The target is a DUF370 domain-containing protein from Bacteria candidate phyla, possibly one domain of a longer chain. The binder is a 120-residue nanobody (VHH).

Target sequence: MKTLHIGQGVFFGEHEVIGIFSSISLNSDFLEKMKEERKIRNESEKQKSLALIDKKGKVLLYFSRINAGSLIKRITE

Starting nanobody: EVQLAESGGGLVEPGGSLRLSCAASGRISSIISMGWGRQAPGKQRELVATISRWGRPFYVDSVKGRFTISRDNAKNTVYLQMNSLKPEDTAVYYCNAWGARDTDDKGPSWGQGTQVTVSS

Predicted structure:
């Protein structure tokens, strides 16, 4: 089973990954709703990507300083 | 590059059902997830549902329980079964695919869109 390391000791199994996005590719209404519901993790001023993660039925959005292309390579290669 | 071919839109009465399909072709090996966005007149395009290559689905709250996304890996095709349709679901539905990109500012690949109209 492959794992996705998004930096700073945070990792997930491939089965937990719903999607990997650049920080500019998700619409603002979606991001605002996730923030209001306290589903955002690893908030940072220098994030380059977001990983949408299913943790035991709970959907969370993790920020990463690693760009989306690099994260995708880590879990597809 | 990735080509997305979507179909299944149409006109339906409230409470009705439609099934959208989207087949991916081309450079599909890096696709992590496929899904659907929609855009109603005068509104921003919004995420609707997505499914990862490992079969993990996600739905926005407004469609959860009414829409089901599924994937046929052999055909590289995703489906959106839309039940209990409401006039508020009226929009152009766009298939999308998320995969490896060389730059941070690239978004997903998008299809051409298919119109879904729910009216009495």
């Amino acid at each position: 089973m492959k794992t996705l390391h998004i930096g700073q000791g945070v990792f997930f199994g491939e089965h937990e990954v719903i999607g990997i996005f650049s920080s500019i590719s998700l619409n603002s209404d979606f991001l605002e709703k996730m923030k209001e519901e306290r589903k955002i993790r690893n908030e940072s001023e220098k994030q380059k990507s977001l990983a949408l993660i299913d943790k035991k039925g709970k959907v969370l959005l993790y920020f990463s300083r690693i760009n989306a292309g690099s994260l995708i390579k880590r879990i597809t290669e | 590059e990735v080509q997305l071919a979507e179909s299944g839109g149409g006109l339906v009465e409230p409470g009705g059902s439609l099934r959208l399909s989207c087949a991916a072709s081309g450079r599909i090996s890096s696709i992590i997830s496929m899904g659907w966005g929609r855009q109603a007149p005068g509104k921003q395009r919004e995420l609707v549902a997505t499914i990862s290559r490992w079969g993990r689905p996600f739905y926005v709250d407004s469609v959860k329980g009414r829409f089901t996304i599924s994937r046929d890996n052999a055909k590289n095709t995703v489906y959106l079964q839309m039940n209990s349709l409401k006039p508020e679901d009226t929009a152009v539905y766009y298939c999308n695919a998320w995969g490896a990109r060389d730059t941070d500012d690239k978004g997903p690949s998008w299809g051409q869109g298919t119109q879904v109209t729910v009216s009495s």

Residues are numbered sequentially along each chain, not by an antibody scheme. All structures and binding outcomes here are computed estimates, and none has been tested experimentally.

The starting nanobody leans on its CDR2 loop. Ser52 and Arg56 hydrogen-bond to the target's backbone, Trp54 covers target Glu14, Val17 and Ile75, and Phe58 rests on a hydrophobic patch around target Ile18. Ile32 in CDR1 meets target Ile72, Trp98 in CDR3 lies against target Phe21 and Ser25, and framework Asp61 pairs with target Lys33.

Each candidate carries mutations in the nanobody and is compared with the parent, the best design up to that point.

## Candidate 1

What does Ser52→Gly + Arg56→His + Ala100→Val + Pro108→Leu do across CDR2 and CDR3?

Prediction: It ranks far worse, with no reliable pose. In the parent, Ser52 bonds to the backbone of target Val17, while Arg56 bonds to that of target His15 and forms a salt bridge with Asp54. Removing the hydroxyl and the long cation plausibly matters more than changing the two peripheral CDR3 residues.

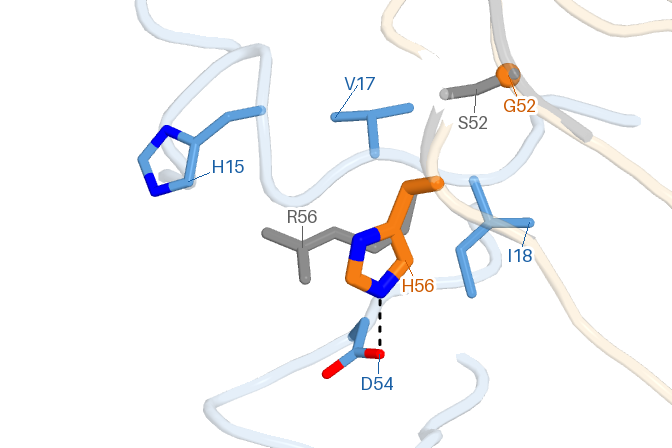
Arg56→His and Ser52→Gly near target His15, Val17, Ile18 and Asp54, with old side chains gray, new ones orange and target residues blue. The close-ups each come from a single predicted structure, whose polar contacts are dashed; the description keeps to bonds found in a majority of the models.

## Candidate 2

How does Trp54→Asn + Ala100→Ile + Asp105→Met + Pro108→Asn fare?

Prediction: Far worse than the parent, and the complex cannot be placed with confidence. Of the four replaced residues, only Trp54 makes substantial contact. Asparagine may leave target Val17 and Ile75 uncovered, though no mutation is isolated here.

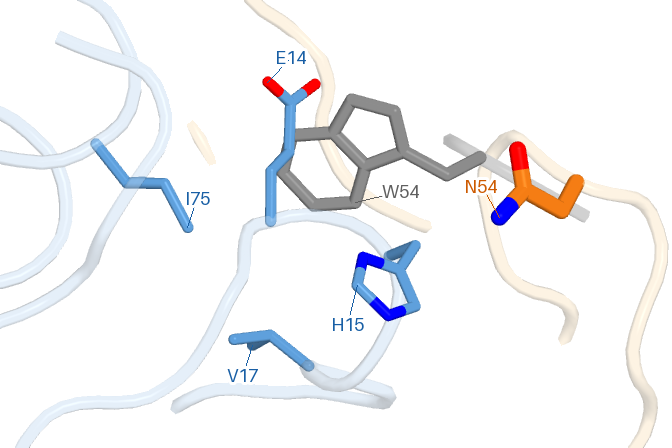
Trp54→Asn beside target Glu14, His15, Val17 and Ile75.

## Candidate 3

What happens with Trp98→Gln alone, in CDR3?

Prediction: The candidate ranks better and becomes the parent. Glutamine keeps the contact with target Phe21 but gives up Ser25. Nearby, the binder's Ala100 gains target Lys73 and Asp102 forms a backbone-to-backbone hydrogen bond with target Gly69, although Asp104 leaves target Asn67. A slimmer, flexible side chain seems to let the loop settle against this helix.

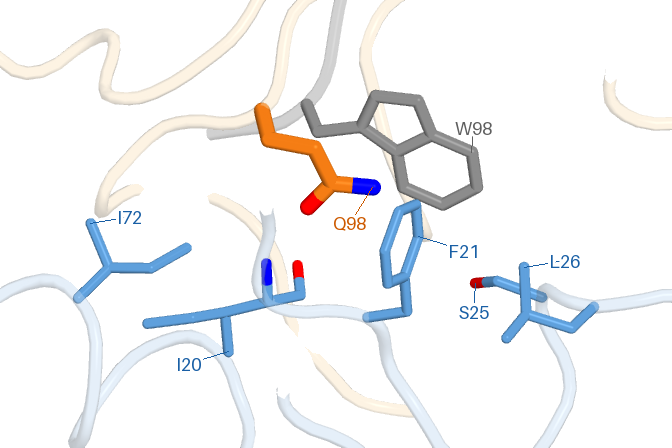
Trp98→Gln among target Ile20, Phe21, Ser25 and Ile72.

## Candidate 4

Where does Trp54→Arg + Gln98→Trp + Asp105→Glu land?

Prediction: Far below the parent, without a dependable pose. Restoring Trp98 undoes the previous gain, but the starting design docks with that residue, so it is unlikely to be the whole explanation. Arginine may be a poor substitute for Trp54, which in this parent covers target Glu14, His15 and Ile75.

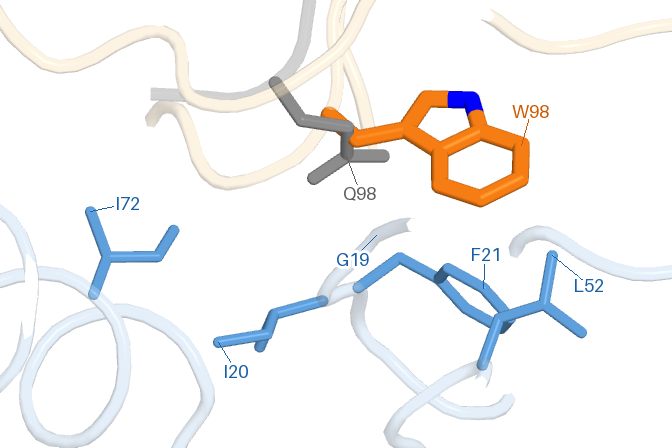
Gln98→Trp near target Gly19, Ile20, Phe21 and Ile72.

## Candidate 5

What follows from Ile32→Tyr + Trp54→Tyr + Gln98→Leu + Lys106→Asn, spanning all three loops?

Prediction: The ranking is far worse. Tyr32 bonds to the backbone of target Val17 but gives up isoleucine's packing on Ile20 and Ile72. Tyr54 bonds to target Glu14 while losing His15 and Ile75. Leu98 only grazes target Phe21, and CDR3's new contacts with the helix disappear. These losses apparently outweigh the added hydrogen bonds.

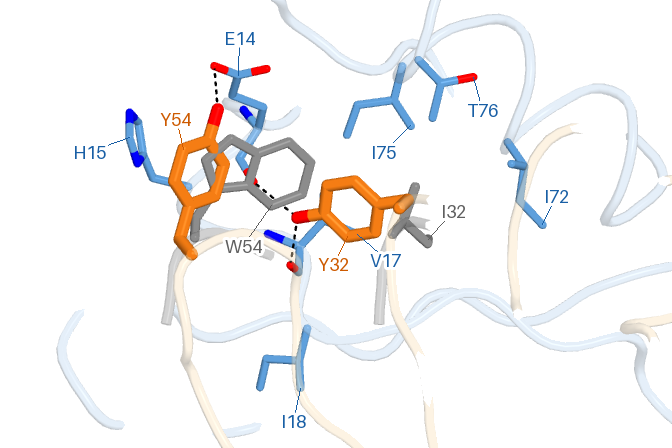
Ile32→Tyr and Trp54→Tyr around target Glu14, Val17, Ile72 and Ile75.

## Candidate 6

How does Ser52→Met + Asp104→Met + Pro108→His compare?

Prediction: It ranks far worse, and no convincing complex emerges. The two CDR3 positions only skim the target, whereas Ser52 sits against target Val17 and Ile18. Methionine is longer and lacks the hydroxyl, making it the likeliest cause.

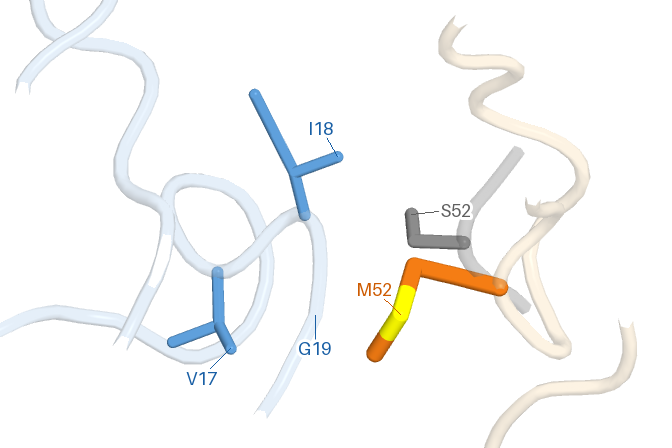
Ser52→Met beside target Val17, Ile18 and Gly19.

## Candidate 7

What does Ile32→Tyr do by itself, in CDR1?

Prediction: This one ranks worse. Tyrosine again trades target Ile20 and Ile72 for Val17 and Thr76, keeping Ile75 and adding the backbone hydrogen bond. Meanwhile, the binder's Arg56 loses its bond to target His15, and Gln98 moves from target Phe21 to Ile20. In these surroundings, the larger ring seems to fit only by disturbing other contacts.

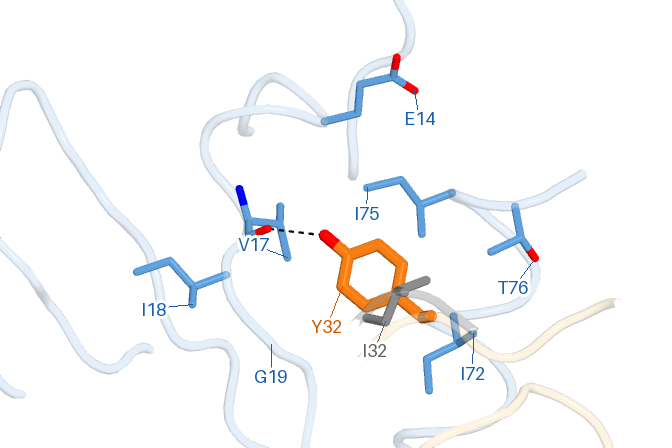
Ile32→Tyr near target Glu14, Val17, Ile72, Ile75 and Thr76.

## Candidate 8

What is the effect of Ser52→Asp, in CDR2?

Prediction: A far worse ranking, with no trustworthy pose, from this one mutation. Serine can donate a hydrogen bond to the backbone of target Val17 while fitting against Ile18. Aspartate cannot normally donate one, and it would put a charge beside a hydrophobic residue. Together with the glycine and methionine candidates, this suggests a need for a small hydroxyl side chain.

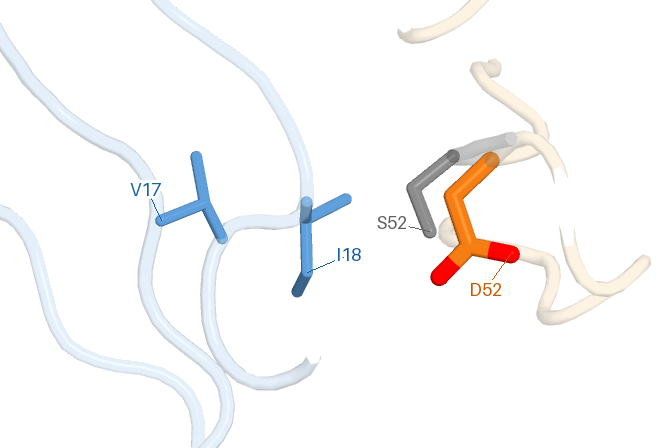
Ser52→Asp next to target Val17 and Ile18.

## Candidate 9

How does the nanobody respond to Ile32→His + Phe58→Ser + Gln98→Pro?

Prediction: It ranks far worse and has no well-defined placement. Three contact points change together: Ile32 on target Ile20, Ile72 and Ile75; Phe58 on target Ile18, Phe30, Leu52 and Val59; and Gln98 on target Phe21. Lost hydrophobic packing or a backbone constrained by proline could each contribute.

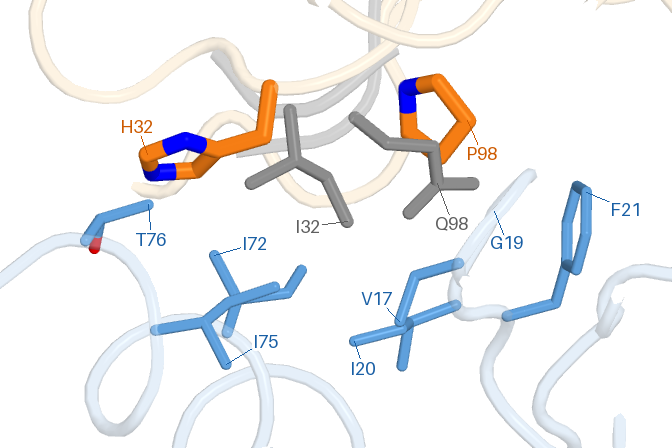
Ile32→His and Gln98→Pro, overlaid on the parent's pose, near target Ile20, Phe21, Ile72 and Ile75.

## Candidate 10

What comes of Ser33→Leu + Trp54→His + Asp102→Trp?

Prediction: The result is far worse, and the docking is uncertain. Ser33 just brushes target Ile18 and Gly19, where leucine may not fit. Histidine offers less surface than Trp54, and a bulky residue at 102 could upset the backbone bond to target Gly69. Their separate effects are unknown.

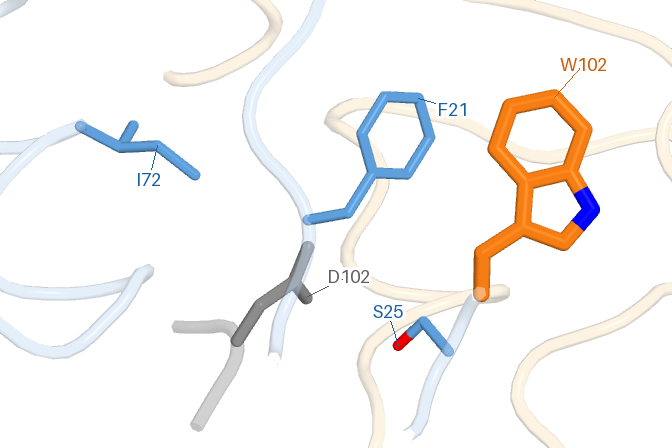
Asp102→Trp, overlaid on the parent's pose, with target Phe21, Ser25 and Ile72.

## Candidate 11

Where does Phe58→Arg, in CDR2, leave the design?

Prediction: Far worse off, with no credible pose. Phenylalanine nestles among target Ile18, Phe30, Leu52 and Val59, all nonpolar. Arginine removes the ring and brings a charge that is costly to bury, which points to this patch as a main anchor.

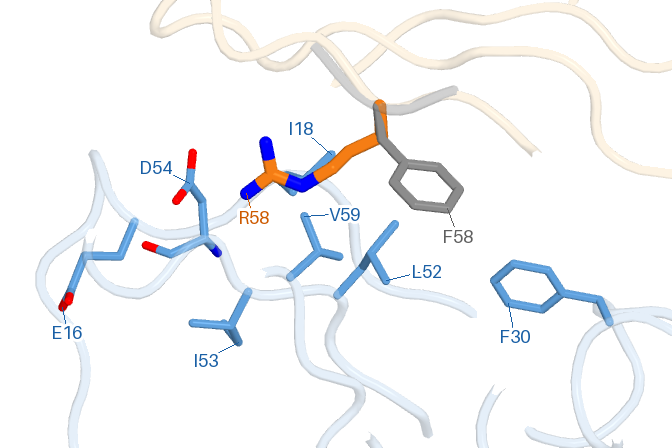
Phe58→Arg, overlaid on the parent's pose, among target Ile18, Phe30, Leu52 and Val59.

## Candidate 12

How does Ile32→Glu + Ser33→Val + Asp104→Ile rank?

Prediction: Far worse, lacking a reliable binding mode. Glutamate puts a charge where Ile32 meets three target isoleucines, and branched valine may crowd target Ile18 and Gly19. Asp104 makes only glancing contacts, so the CDR1 mutations are the stronger suspects.

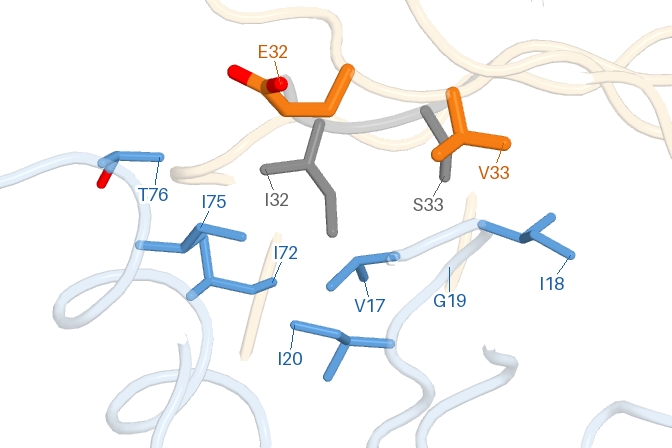
Ile32→Glu and Ser33→Val near target Ile18, Gly19, Ile20, Ile72 and Ile75.

## Candidate 13

What happens when Trp54→Ser is the only mutation?

Prediction: The candidate ranks far worse. Serine keeps none of tryptophan's contacts with target Glu14, His15 and Ile75, and the nanobody shifts. Its Ile32 leaves target Ile72, Ser52 leaves Ile18, and Arg56 loses its bond to His15. New contacts with target Asn27 and Thr76 do not compensate. In this parent, the large ring appears to brace its neighbors.

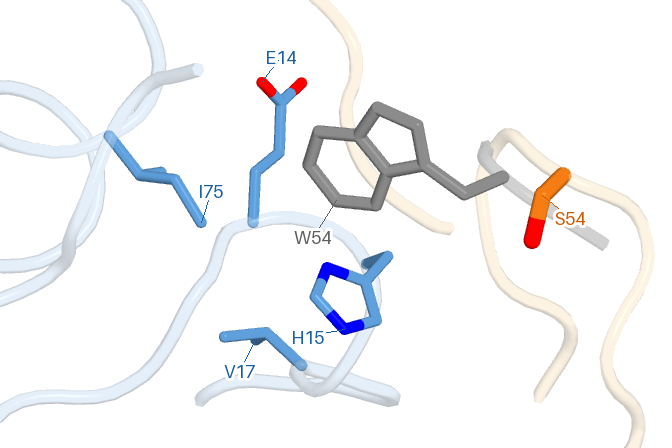
Trp54→Ser beside target Glu14, His15, Val17 and Ile75.

## Candidate 14

What does Ser33→Leu + Arg53→Thr + Arg56→Ser bring?

Prediction: It falls far below the parent, and its position on the target is unresolved. Serine is too short and uncharged to replace Arg56's links to target His15 and Asp54. Leucine may again crowd position 33, while Arg53 has only a light contact with target Thr76 to lose.

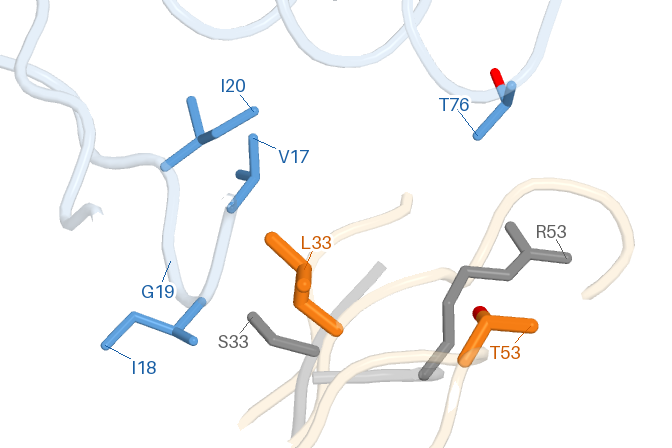
Ser33→Leu and Arg53→Thr near target Ile18, Gly19 and Thr76.

## Candidate 15

How does Ile32→Tyr + Ser33→Gly + Trp54→Thr fare?

Prediction: It ranks far better and becomes the parent. Tyr32 now bonds to the backbones of target Glu14 and Val17 and packs against Val17, Gly19, Ile20, Ile72, Ile75 and Thr76. Thr54 touches only target Glu14, and Gly33 makes no lasting contact. The binder's Thr50 also gains target Phe21, and Arg53 gains Thr76.

Tyr32 alone ranks worse, and shrinking position 54 to serine alone ranks far worse, so the benefit seems to depend on the combination. Smaller neighbors probably make room for tyrosine, which takes over surface that tryptophan covered.

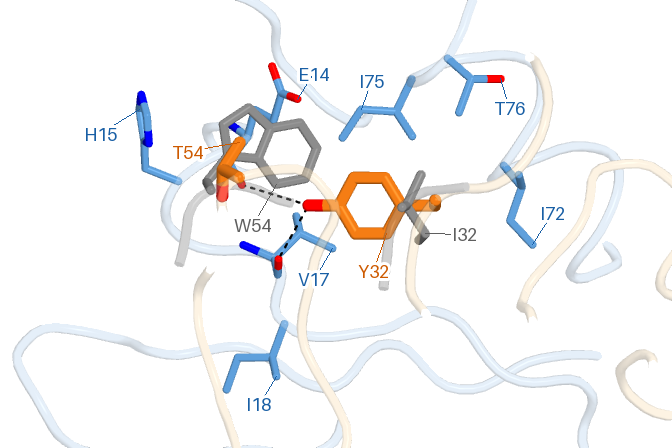
Ile32→Tyr and Trp54→Thr around target Glu14, Val17, Ile72, Ile75 and Thr76.

## Candidate 16

What is the effect of Asp102→Pro, in CDR3?

Prediction: The design ranks worse. Asp102's backbone bond to target Gly69 disappears, and proline makes no stable contact. Tyr32 also loses target Ile72 and Asp104 loses target Lys48, despite a new salt bridge from Arg53 to target Glu14. Proline lacks a backbone NH and restricts the chain, so it may reshape the loop unfavorably.

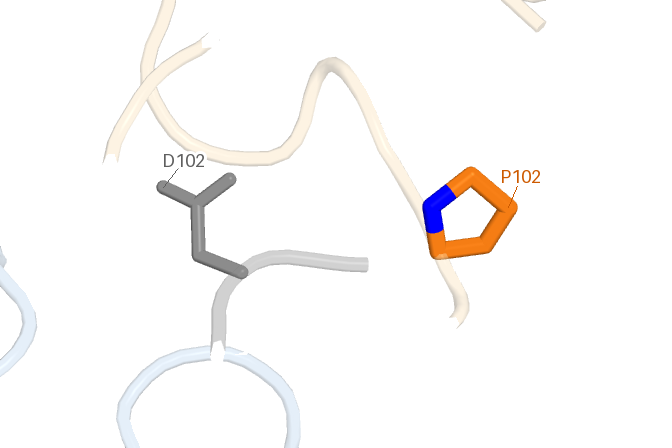
Asp102→Pro, with the parent overlaid on the candidate's pose and no target residue near enough to draw.

## Candidate 17

Where does Ser30→Thr + Ile51→Leu + Arg53→Lys + Phe58→Glu land?

Prediction: Far worse than the parent, with no dependable pose. Three mutations are conservative, at positions with modest contact. The fourth places a carboxylate against target Ile18, Phe30, Leu52 and Val59. Given the result with arginine there, it is the probable cause.

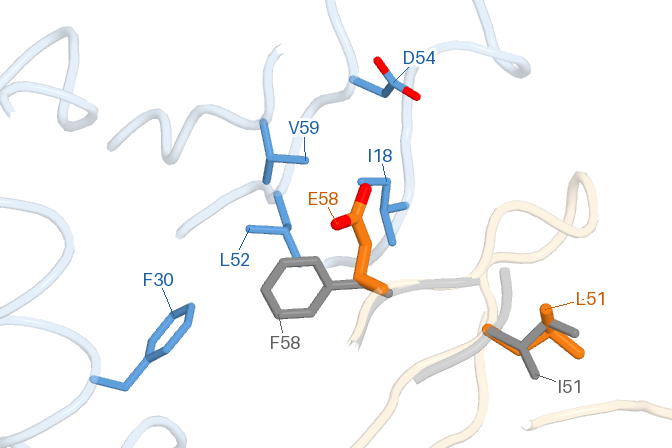
Phe58→Glu and Ile51→Leu, overlaid on the parent's pose, near target Ile18, Phe30, Leu52 and Val59.

## Candidate 18

What follows from Phe58→Tyr + Gly99→Asn + Ala100→Gly + Pro108→Ile?

Prediction: This candidate ranks better and is kept. Tyr58 preserves all of phenylalanine's hydrophobic partners. Gly100 and Ile108 ease away from target Lys73 and Ser25, and Asn99 only grazes Ile72. The binder's Arg101 gains a salt bridge with target Glu77, though it also approaches the like-charged Lys73, and Tyr32 adds packing on target Glu14.

The contacts with target Gly69, Ile72 and Lys48 lost in candidate 16 are lost here too, so they are not essential. The contacts do not clearly explain the gain, and no single mutation can take the credit.

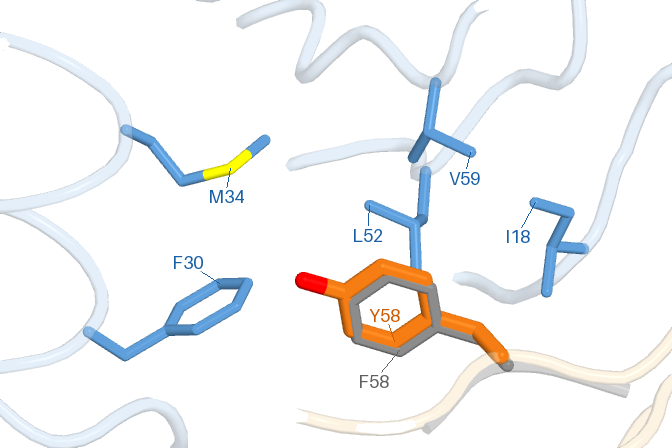
Phe58→Tyr among target Ile18, Phe30, Met34, Leu52 and Val59.

## The resulting design

Candidate 18 is the best overall, ranking far better than the start with a confidently predicted interface. It accumulates the mutations of candidates 3, 15 and 18.

Final nanobody: EVQLAESGGGLVEPGGSLRLSCAASGRISSIYGMGWGRQAPGKQRELVATISRTGRPYYVDSVKGRFTISRDNAKNTVYLQMNSLKPEDTAVYYCNAQNGRDTDDKGISWGQGTQVTVSS

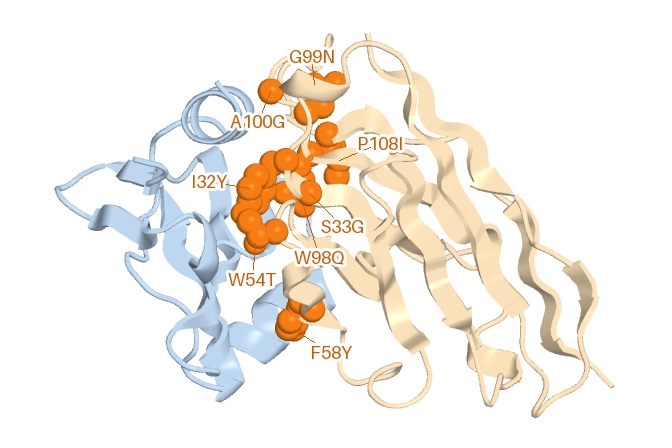
The whole final complex, with the target pale blue, the binder pale orange and side chains that differ from the start as orange spheres.

## What this target wants

The predictions favor an aromatic residue at binder position 58, on the patch formed by target Ile18, Phe30, Leu52 and Val59. They favor tyrosine at 32, bonding to the backbone of target Glu14 and Val17, when accompanied by small residues, here Gly33 and Thr54. At 98, glutamine is preferred to tryptophan, and in the final model it lies along the target's Gly19–Phe21 strand and bonds to Ile20's backbone.

Every higher-ranking design retains Ser52 against target Ile18 and Arg56 paired with target Asp54, though Arg56 is never changed alone. Further salt bridges in the final model join the binder's Arg53, Asp61 and Arg101 to target Glu14, Lys33 and Glu77, respectively.

The predictions argue against charge at 52 or 58, proline at 102, and shrinking 54 with nothing to take over its contacts. With less certainty, since they appear only in combinations, they also disfavor larger residues at 33 and charge at 32.